Shaping a minibinder against Cmr5

The starting design was a small helical protein of 64 residues, modelled against one face of Cmr5, a protein associated with type III-B CRISPR systems.

The target sequence: MAKKHKPAGPPKYRKDAPATQPPAAVSVSRDLPPSPSAREEPRDRGTPEQQRARFALDRIKALAEEWRNDLKTQKEFNSHASAMPFMIRANGLGQTAAFYRRKGTDHVYYRLYALLGDWLAQAERPFDGKPDLLAAITQSEQDAYLAAQIESLLFLDWVKKLASAFLAREDEADEGGVAS

The starting binder: SLLEELKALYKERQPDADDDEADLFGEILIKVMGEDDAKEKFKSMSPSQLEDLREFVRFMLKNQ

Here is the predicted structure of the unmutated complex.
């Protein structure tokens, strides 16, 4: 077993590494401007926050229509969407994804699992082209996984707020205050 | 001692919770919210929010 090596610079921690750049050496291309030569319409898609919001809004509106006569499922989705960011912060993206997958594809948990997986699989997102969340997680390198965890929190903040705005909430009957 | 307070509050709302469940719930709440905000977050949880997190805690205990 050659370890070798630590070759080099001890990049056990990126903070110590002489490679001072952020997660990617060409992260400056993420600063701006985007690479217009690869995509001729990046500004037509809006800022990252607008892209998150538009994607979430389209999907939440589709769910509202699908469940228009199923207020119980709307309330369950709202509750689970509100809890998912907390669970990611508590135990990480991987265990949270497993938790949301555990009841099969017919359960409301799966709808959040799939929604997040679809978002992270969009072009230029951490799991580009890999929409099944657990498969993407288990195949990812640590840098992609950590980026996906951060992106999940940013995206799910929009999902939580839009679910509260467009789907029935439990506190509507219980007077629990604002939807979380 | 904050952890012990949160465990006691949790058991008041979930009387059938065992000590492992209450301990893990309190640790998670402190980790995510921080010591200054954990009690207020707990008090603001609706019954369905609490039940969601309880199921998650039980899931974590099974997958230790």
């Amino acid at each position: 077993m050659a370890k070798k090596h630590k070759p080099a610079g001890p990049p056990k921690y990126r903070k110590d590494a002489p490679a001072t750049q952020p997660p990617a050496a060409v992260s400056v291309s993420r600063d701006l401007p985007p690479s217009p030569s690869a995509r001729e319409e990046p500004r037509d898609r809006g800022t990252p926050e607008q892209q998150r919001a538009r994607f979430a809004l389209d999907r939440i509106k589709a769910l509202a229509e699908e469940w228009r006569n199923d207020l119980k499922t709307q309330k369950e989705f709202n509750s689970h969407a509100s809890a998912m960011p907390f669970m990611i912060r508590a135990n990480g993206l991987g265990q949270t994804a497993a938790f949301y997958r555990r009841k099969g594809t017919d359960h409301v948990y799966y709808r959040l699992y799939a929604l997040l997986g679809d978002w992270l699989a969009q072009a230029e997102r951490p799991f580009d082209g890999k929409p099944d969340l657990l498969a993407a997680i288990t195949q990812s390198e640590q840098d992609a996984y950590l980026a996906a965890q951060i992106e999940s929190l940013l995206f799910l903040d929009w999902v939580k707020k839009l679910a509260s705005a467009f789907l029935a909430r439990e506190d509507e009957a219980d007077e629990g205050g604002v939807a979380s | 001692s904050l952890l012990e307070e949160l465990k006691a509050l949790y058991k008041e709302r979930q009387p059938d919770a065992d000590d492992d469940e209450a301990d893990l719930f309190g640790e998670i709440l402190i980790k995510v919210m921080g010591e200054d905000d954990a009690k207020e977050k707990f008090k603001s949880m609706s019954p369905s929010q609490l039940e969601d997190l309880r199921e998650f805690v039980r899931f974590m205990l099974k997958n230790q």

Every structure and effect described here was computed, by comparing predicted interfaces, and none was measured.

The binder met the target through its second and fourth helices. From the second, Ile28, Leu29, Val32 and Met33 gathered around the target's Phe86, with Ile28 and Val32 also reaching Ala90, while Lys31 made a hydrogen bond to the backbone of that alanine. From the fourth, Leu53, Phe56, Phe59 and Met60 covered a mostly nonpolar stretch of the target running from Phe86 and Met87 to Phe99. The binder's Ser48, Asp52 and Glu55 supplied polar contacts alongside.

The first variant changed Leu29 to Met, Met33 to Gln and Phe59 to Pro. Leu29 and Met33 had both rested on the target's Phe86, and Phe59 on its Ala98, Phe99 and Arg102. The combination was predicted to be strongly deleterious, and the binder could no longer be placed reliably. Proline lacks the backbone hydrogen that a helix needs, which makes it a natural suspect, although the other changes may have contributed.

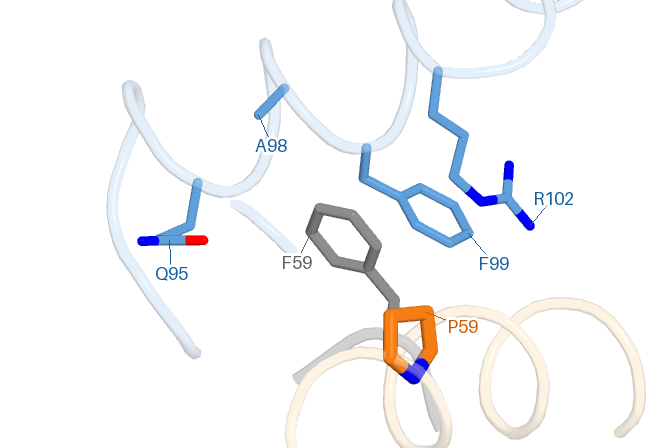
Phe59 to Pro, laid onto the earlier pose near the target's Ala98, Phe99 and Arg102, with the old side chain gray, the new one orange and target residues blue. Here and below, any dashes link polar atoms that lie close in one sampled model; the text counts only contacts that most of the models share.

The next variant changed Leu53 to Lys and Phe56 to Tyr. The leucine had packed against the target's Phe86 and Met87, and the phenylalanine against Met87, Asn91 and Phe99. Computed binding went down, with no trustworthy pose to inspect. Both changes brought polar groups into the middle of a greasy patch, where they would probably give up water without finding good partners.

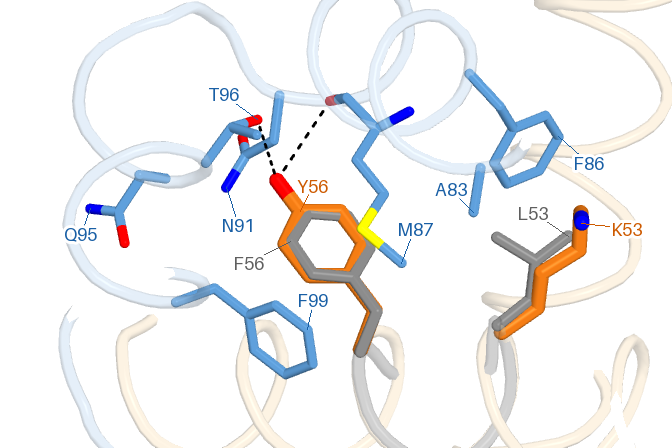
Leu53 to Lys and Phe56 to Tyr, with the target's Phe86, Met87, Asn91 and Phe99.

Asp52 to Leu was then paired with Phe59 to Tyr. The aspartate had been hydrogen bonded to the target's Ser79 and His80, while Phe59 lay against Ala98, Phe99 and Arg102. The calculation disfavored the pair and left the binder's position uncertain. Leucine cannot make side-chain hydrogen bonds, so the loss of a polar anchor is a plausible reason.

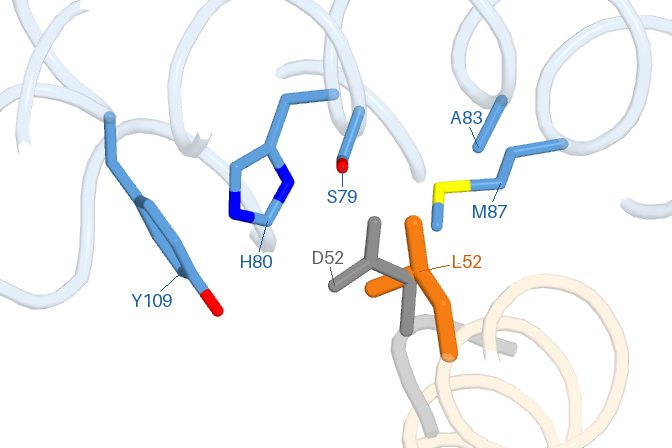
Asp52 to Leu beside the target's Ser79 and His80.

Another variant combined Ser48 to Gly with Asp52 to Phe, altering the residues that hydrogen bonded to the target's Glu170 and to its Ser79 and His80, respectively. This was predicted to be deleterious, and no dependable pose emerged. A large nonpolar ring may have fitted badly where the short aspartate had been, though its effect could not be separated from that of the glycine.

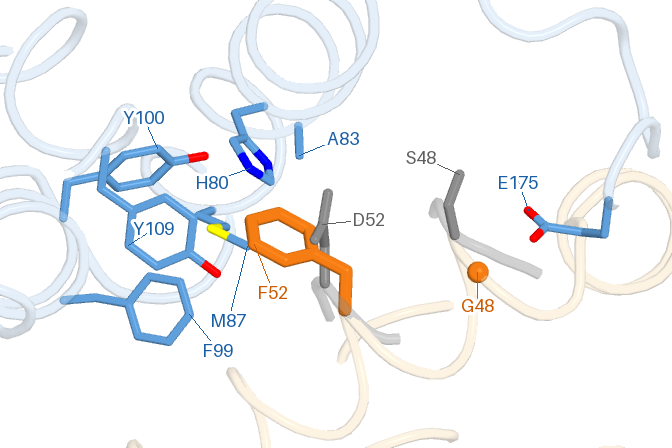
Ser48 to Gly and Asp52 to Phe, with target residues including His80, Ala83 and Met87.

Ser48 to Ala, made alone, removed the hydroxyl that had bonded to the target's Glu170. The change was predicted to be neutral, and the starting design remained the best so far. The alanine still packed against Glu170. Apparently this hydrogen bond to a target loop was worth little, as is often true where water can take a partner's place.

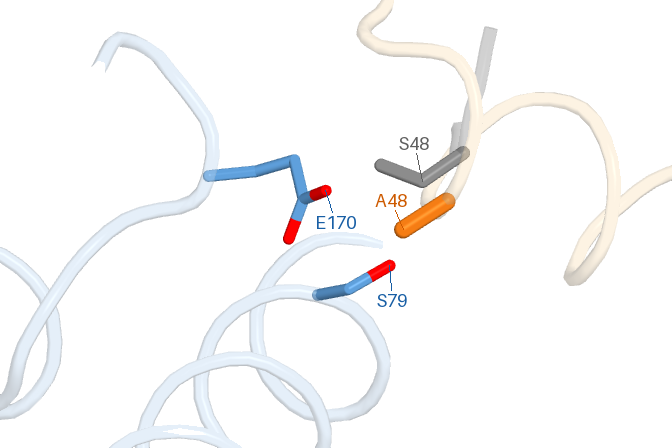
Ser48 to Ala near the target's Ser79 and Glu170.

Three changes to the fourth helix came next: Asp52 to Ala, Glu55 to Asp and Phe56 to His. Asp52 had bonded to the target's Ser79 and His80, and Phe56 had covered Met87, Asn91 and Phe99. Glu55 had touched Phe99, formed salt bridges with Arg102 and Lys103, and hydrogen bonded to Tyr109. Computed binding fell sharply, and the model found no convincing placement. Removing one polar group, shortening the reach of another and making a central ring more polar probably weakened several neighboring contacts at once.

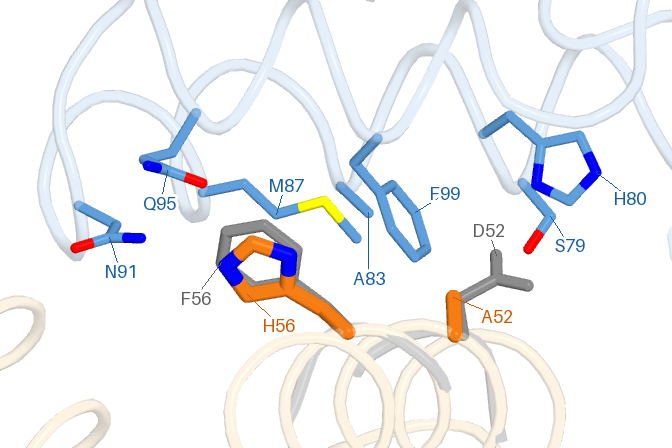
Asp52 to Ala and Phe56 to His, laid onto the earlier pose by the target's Ser79, His80, Met87 and Phe99.

The following variant carried Leu29 to Asn, Val32 to Ile and Phe59 to Tyr. Leu29 had leaned on the target's Phe86, Val32 on Phe86, Arg89 and Ala90, and Phe59 on Ala98, Phe99 and Arg102. It was heavily disfavored by the calculation and gave no reliable pose. Asparagine is a poor cover for an aromatic ring and a poor helix former, and the larger isoleucine may have crowded its neighbors.

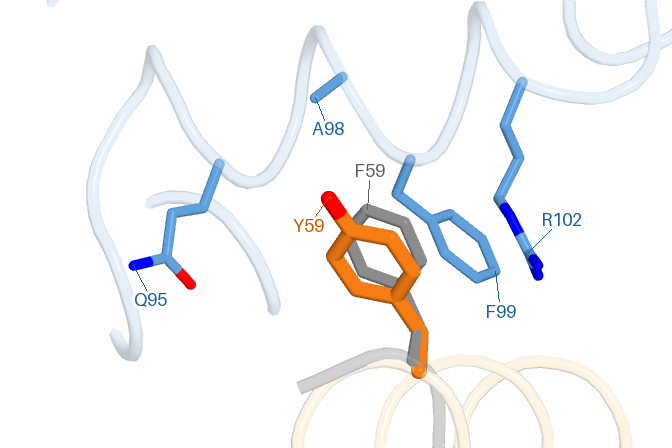
Phe59 to Tyr near the target's Ala98, Phe99 and Arg102.

Phe59 to Ser was tried with Asn63 to His. The phenylalanine had covered the target's Ala98, Phe99 and Arg102, whereas Asn63 had only grazed Gln95. Computed binding went down. The binder also moved to a different pose, with Ser59 against the target's Trp158 and His63 against Glu49 and Trp158. The shift suggests that a large ring at position 59 had helped hold the original arrangement, though the histidine could also have encouraged the move.

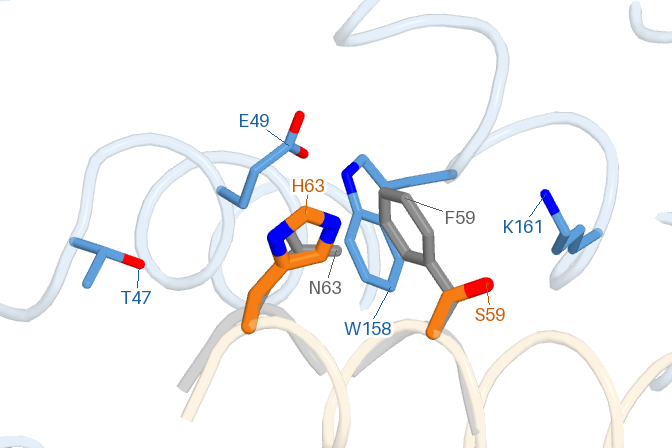
Phe59 to Ser and Asn63 to His, with the old binder laid onto the new pose near the target's Glu49 and Trp158.

Then came Leu29 to Phe, Lys31 to Ile and Glu55 to Tyr. Leu29 had touched the target's Phe86, Lys31 had bonded to the backbone of Ala90, and Glu55 had sat among Phe99, Arg102, Lys103 and Tyr109. The set was predicted to be very deleterious, leaving the pose unresolved. Isoleucine could not replace the lysine's hydrogen bond, and tyrosine put a bulky, uncharged ring where a carboxylate had been, so either may have been costly.

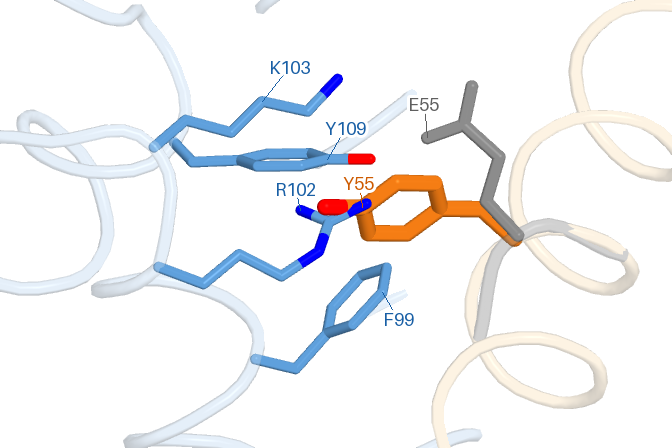
Glu55 to Tyr, laid onto the earlier pose among the target's Phe99, Arg102, Lys103 and Tyr109.

Asp23 to Glu, Ile28 to Met and Phe59 to Tyr were made together. Asp23 had no lasting contact with the target, Ile28 packed on its Phe86 and Ala90, and Phe59 on Ala98, Phe99 and Arg102. The variant was predicted to be beneficial and became the best design so far, carrying all three changes forward.

Glu23 still had no steady partner, Met28 kept the isoleucine's contacts, and Tyr59 lay on Phe99 and Arg102. Elsewhere, the binder's Ser48 backbone gained a hydrogen bond to the target's Ser79, Gln49 gained one to Ser82, and Asp52 packed on His80, while Met33 lost touch with Phe86. The binder may have settled a little differently, but no one change can take the credit. Since Tyr59 had also appeared in two disfavored variants, its companions were the likelier trouble there.

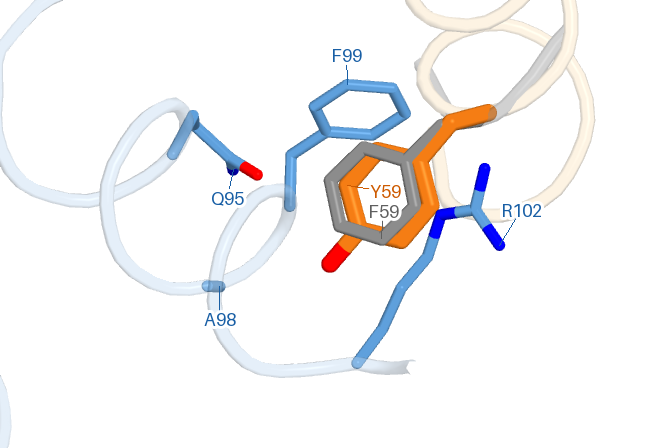
Phe59 to Tyr with the target's Gln95, Ala98, Phe99 and Arg102.

On this new background, Asp52 to His was made alone. The aspartate had been hydrogen bonded to the target's Ser79 and to both the side chain and backbone of His80, against which it also packed. The calculation disfavored the change. His52 packed on both residues and still bonded to His80, but no longer to Ser79. The Ser48 backbone lost its bond to Ser79 too, although the binder's Glu55 gained packing on Tyr109. The ring was probably too bulky for this spot, in keeping with the earlier variants containing leucine or phenylalanine.

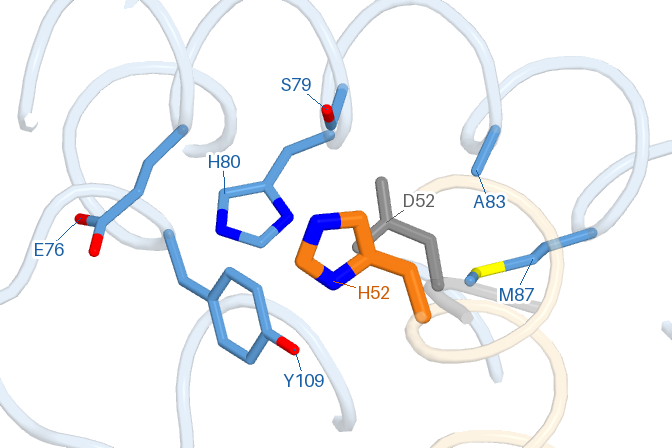
Asp52 to His beside the target's Ser79, His80 and Ala83.

Gln49 to Ile was also a single change, replacing a residue that both packed on the target's Ser82 and hydrogen bonded to it. Computed binding went up substantially, and this became the best design so far. Ile49 kept the packing without the hydrogen bond. The binder's Met33 returned to Phe86, while Asp52 stopped packing on His80. A compact nonpolar side chain likely covered this surface better than a flexible amide, which must shed water to make its bond, though the contacts alone do not explain so large a gain.

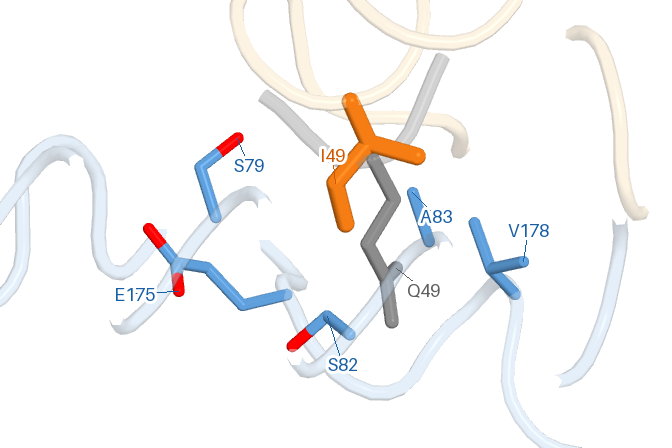
Gln49 to Ile near the target's Ser79, Ser82 and Ala83.

The next variant changed Met33 to Val, Pro47 to His and Phe56 to Val. Met33 had been touching the target's Phe86 and Val178, Pro47 had just brushed Asp171, and Phe56 still spanned Met87, Asn91 and Phe99. The result was predicted to be severely deleterious, and no credible pose was found. Valine probably could not fill the space left by the central ring, although position 56 was never changed in isolation.

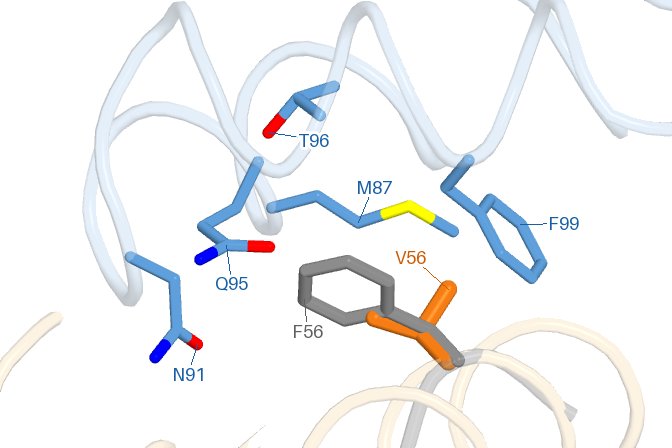
Phe56 to Val, laid onto the earlier pose by the target's Met87, Asn91 and Phe99.

Asp52 to Ser was combined with Leu53 to Ile. At this stage the aspartate bonded to the target's Ser79 and His80 and touched Ala83, and the leucine packed on Ala83, Phe86 and Met87. The pair was favored by the calculation, and both changes entered the best design so far.

Ser52 packed on His80 and hydrogen bonded to it, while Ile53 packed only on Phe86. The binder's Glu55 gained a hydrogen bond to His80 but gave up its salt bridges with Arg102 and Lys103, and the Ser48 backbone let go of Ser79. Those salt bridges were evidently dispensable here. A small polar residue at 52 may have kept the link to His80 while leaving room for Glu55, but the isoleucine's share is unknown.

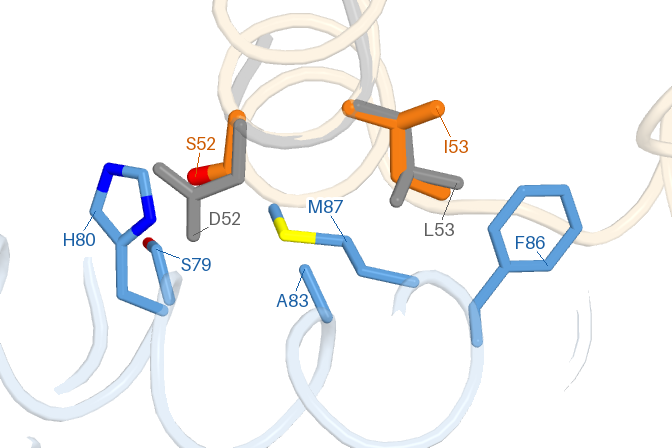
Asp52 to Ser and Leu53 to Ile, with the old binder laid onto the new pose by the target's His80, Ala83 and Phe86.

Ile49 to Ala and Met60 to Phe followed. The isoleucine had rested on the target's Ser82, and the methionine on Asn91 and Gln95. Computed binding dropped steeply, and the binder's placement became doubtful. Trimming position 49 presumably sacrificed useful packing, while a rigid ring at 60 may have been too much for its polar neighbors.

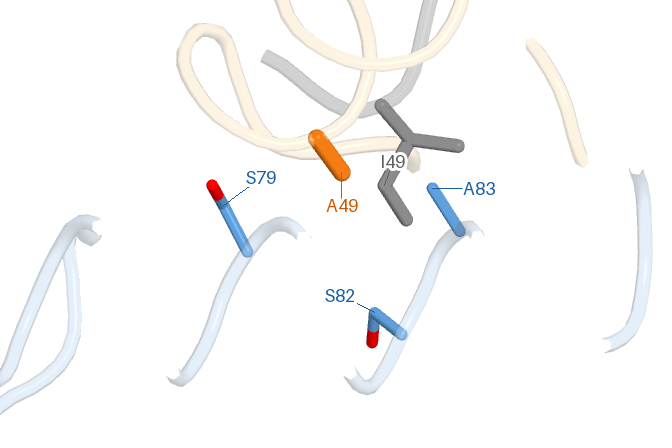
Ile49 to Ala near the target's Ser79, Ser82 and Ala83.

A further variant changed Met33 to Glu, Ser48 to Gly and Met60 to Ser. Met33 had packed on the target's Phe86, and Met60 on Asn91 and Gln95. Ser48 by now touched Glu170 and made hydrogen bonds to Ser79 and Asp171. The combination was predicted to be beneficial, so all three changes were kept in the best design so far.

Glu33 made only glancing contact with Phe86, as did Gly48 with Ser79 and Glu170, while Ser60 formed a hydrogen bond to Asn91. That bond is an appealing explanation, since a hydroxyl suits an amide, but it was not tested separately. The result also agreed with the earlier hint that the hydroxyl at 48 mattered little.

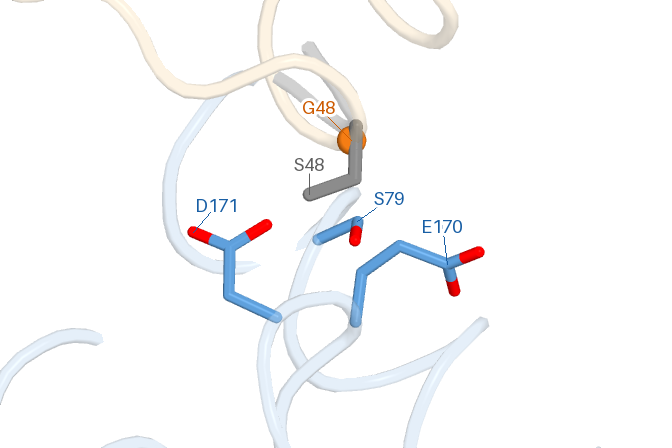
Ser48 to Gly near the target's Ser79, Glu170 and Asp171.

Leu29 to Phe was then made on its own, at a position that packed on the target's Phe86. It was predicted to be neutral and was not carried forward. The new ring touched Phe86 just as the leucine had, suggesting that either large nonpolar side chain would serve. It also made Phe29 a less likely culprit in the earlier variant with Ile31 and Tyr55.

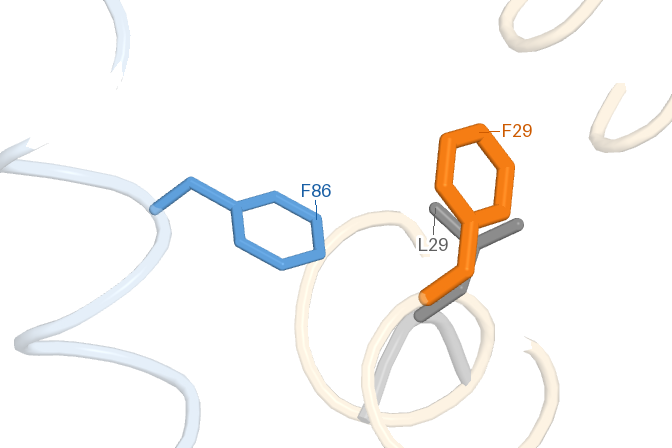
Leu29 to Phe against the target's Phe86.

Leu29 to Pro was tried with Pro47 to Ser and Ile53 to Lys. Both Leu29 and Ile53 had packed on the target's Phe86, while Pro47 scarcely reached Asp171. The calculation strongly disfavored this variant and offered no secure pose. A proline inside the second helix and a charge beside Phe86 could each have disrupted the nonpolar cluster.

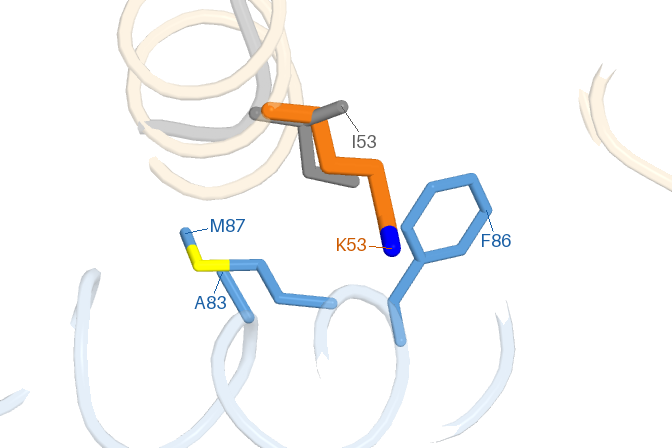
Ile53 to Lys, laid onto the earlier pose by the target's Ala83, Phe86 and Met87.

The best design overall was therefore the one that introduced Glu33, Gly48 and Ser60, on top of Glu23, Met28, Ile49, Ser52, Ile53 and Tyr59. Its computed binding was far above that of the starting design, and its interface was predicted with confidence.

The final binder: SLLEELKALYKERQPDADDDEAELFGEMLIKVEGEDDAKEKFKSMSPGILESIREFVRYSLKNQ

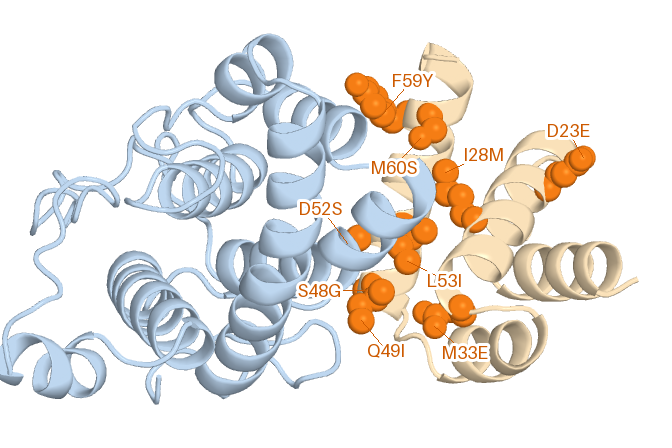
The whole final complex, with the target pale blue, the binder pale orange and side chains that differ from the start shown as orange spheres.

For this target, the predictions favor a nonpolar cluster around its Phe86 and Ala90, supplied by the binder's Met28, Val32, Ile53 and a leucine or phenylalanine at 29. They favor aromatic rings on either side of the target's Phe99, with Phe56 also covering Met87 and Asn91, and tyrosine or phenylalanine at 59 reaching Arg102. Isoleucine at 49, against the target's Ser82 and Ala83, gave the clearest gain from any single change.

Around that core, the favored design used well-placed polar groups: Lys31 to the backbone of the target's Ala90, a small Ser52 to His80, Glu55 to His80 and Tyr109, and Ser60 to Asn91. Position 48 did not need its hydroxyl, and position 33 could be charged. The predictions argue against bulk at 52, lysine at 53, asparagine at 29, smaller or more polar replacements for Phe56, loss of the ring at 59, and proline within either contact helix, bearing in mind that most of these were seen only alongside other changes.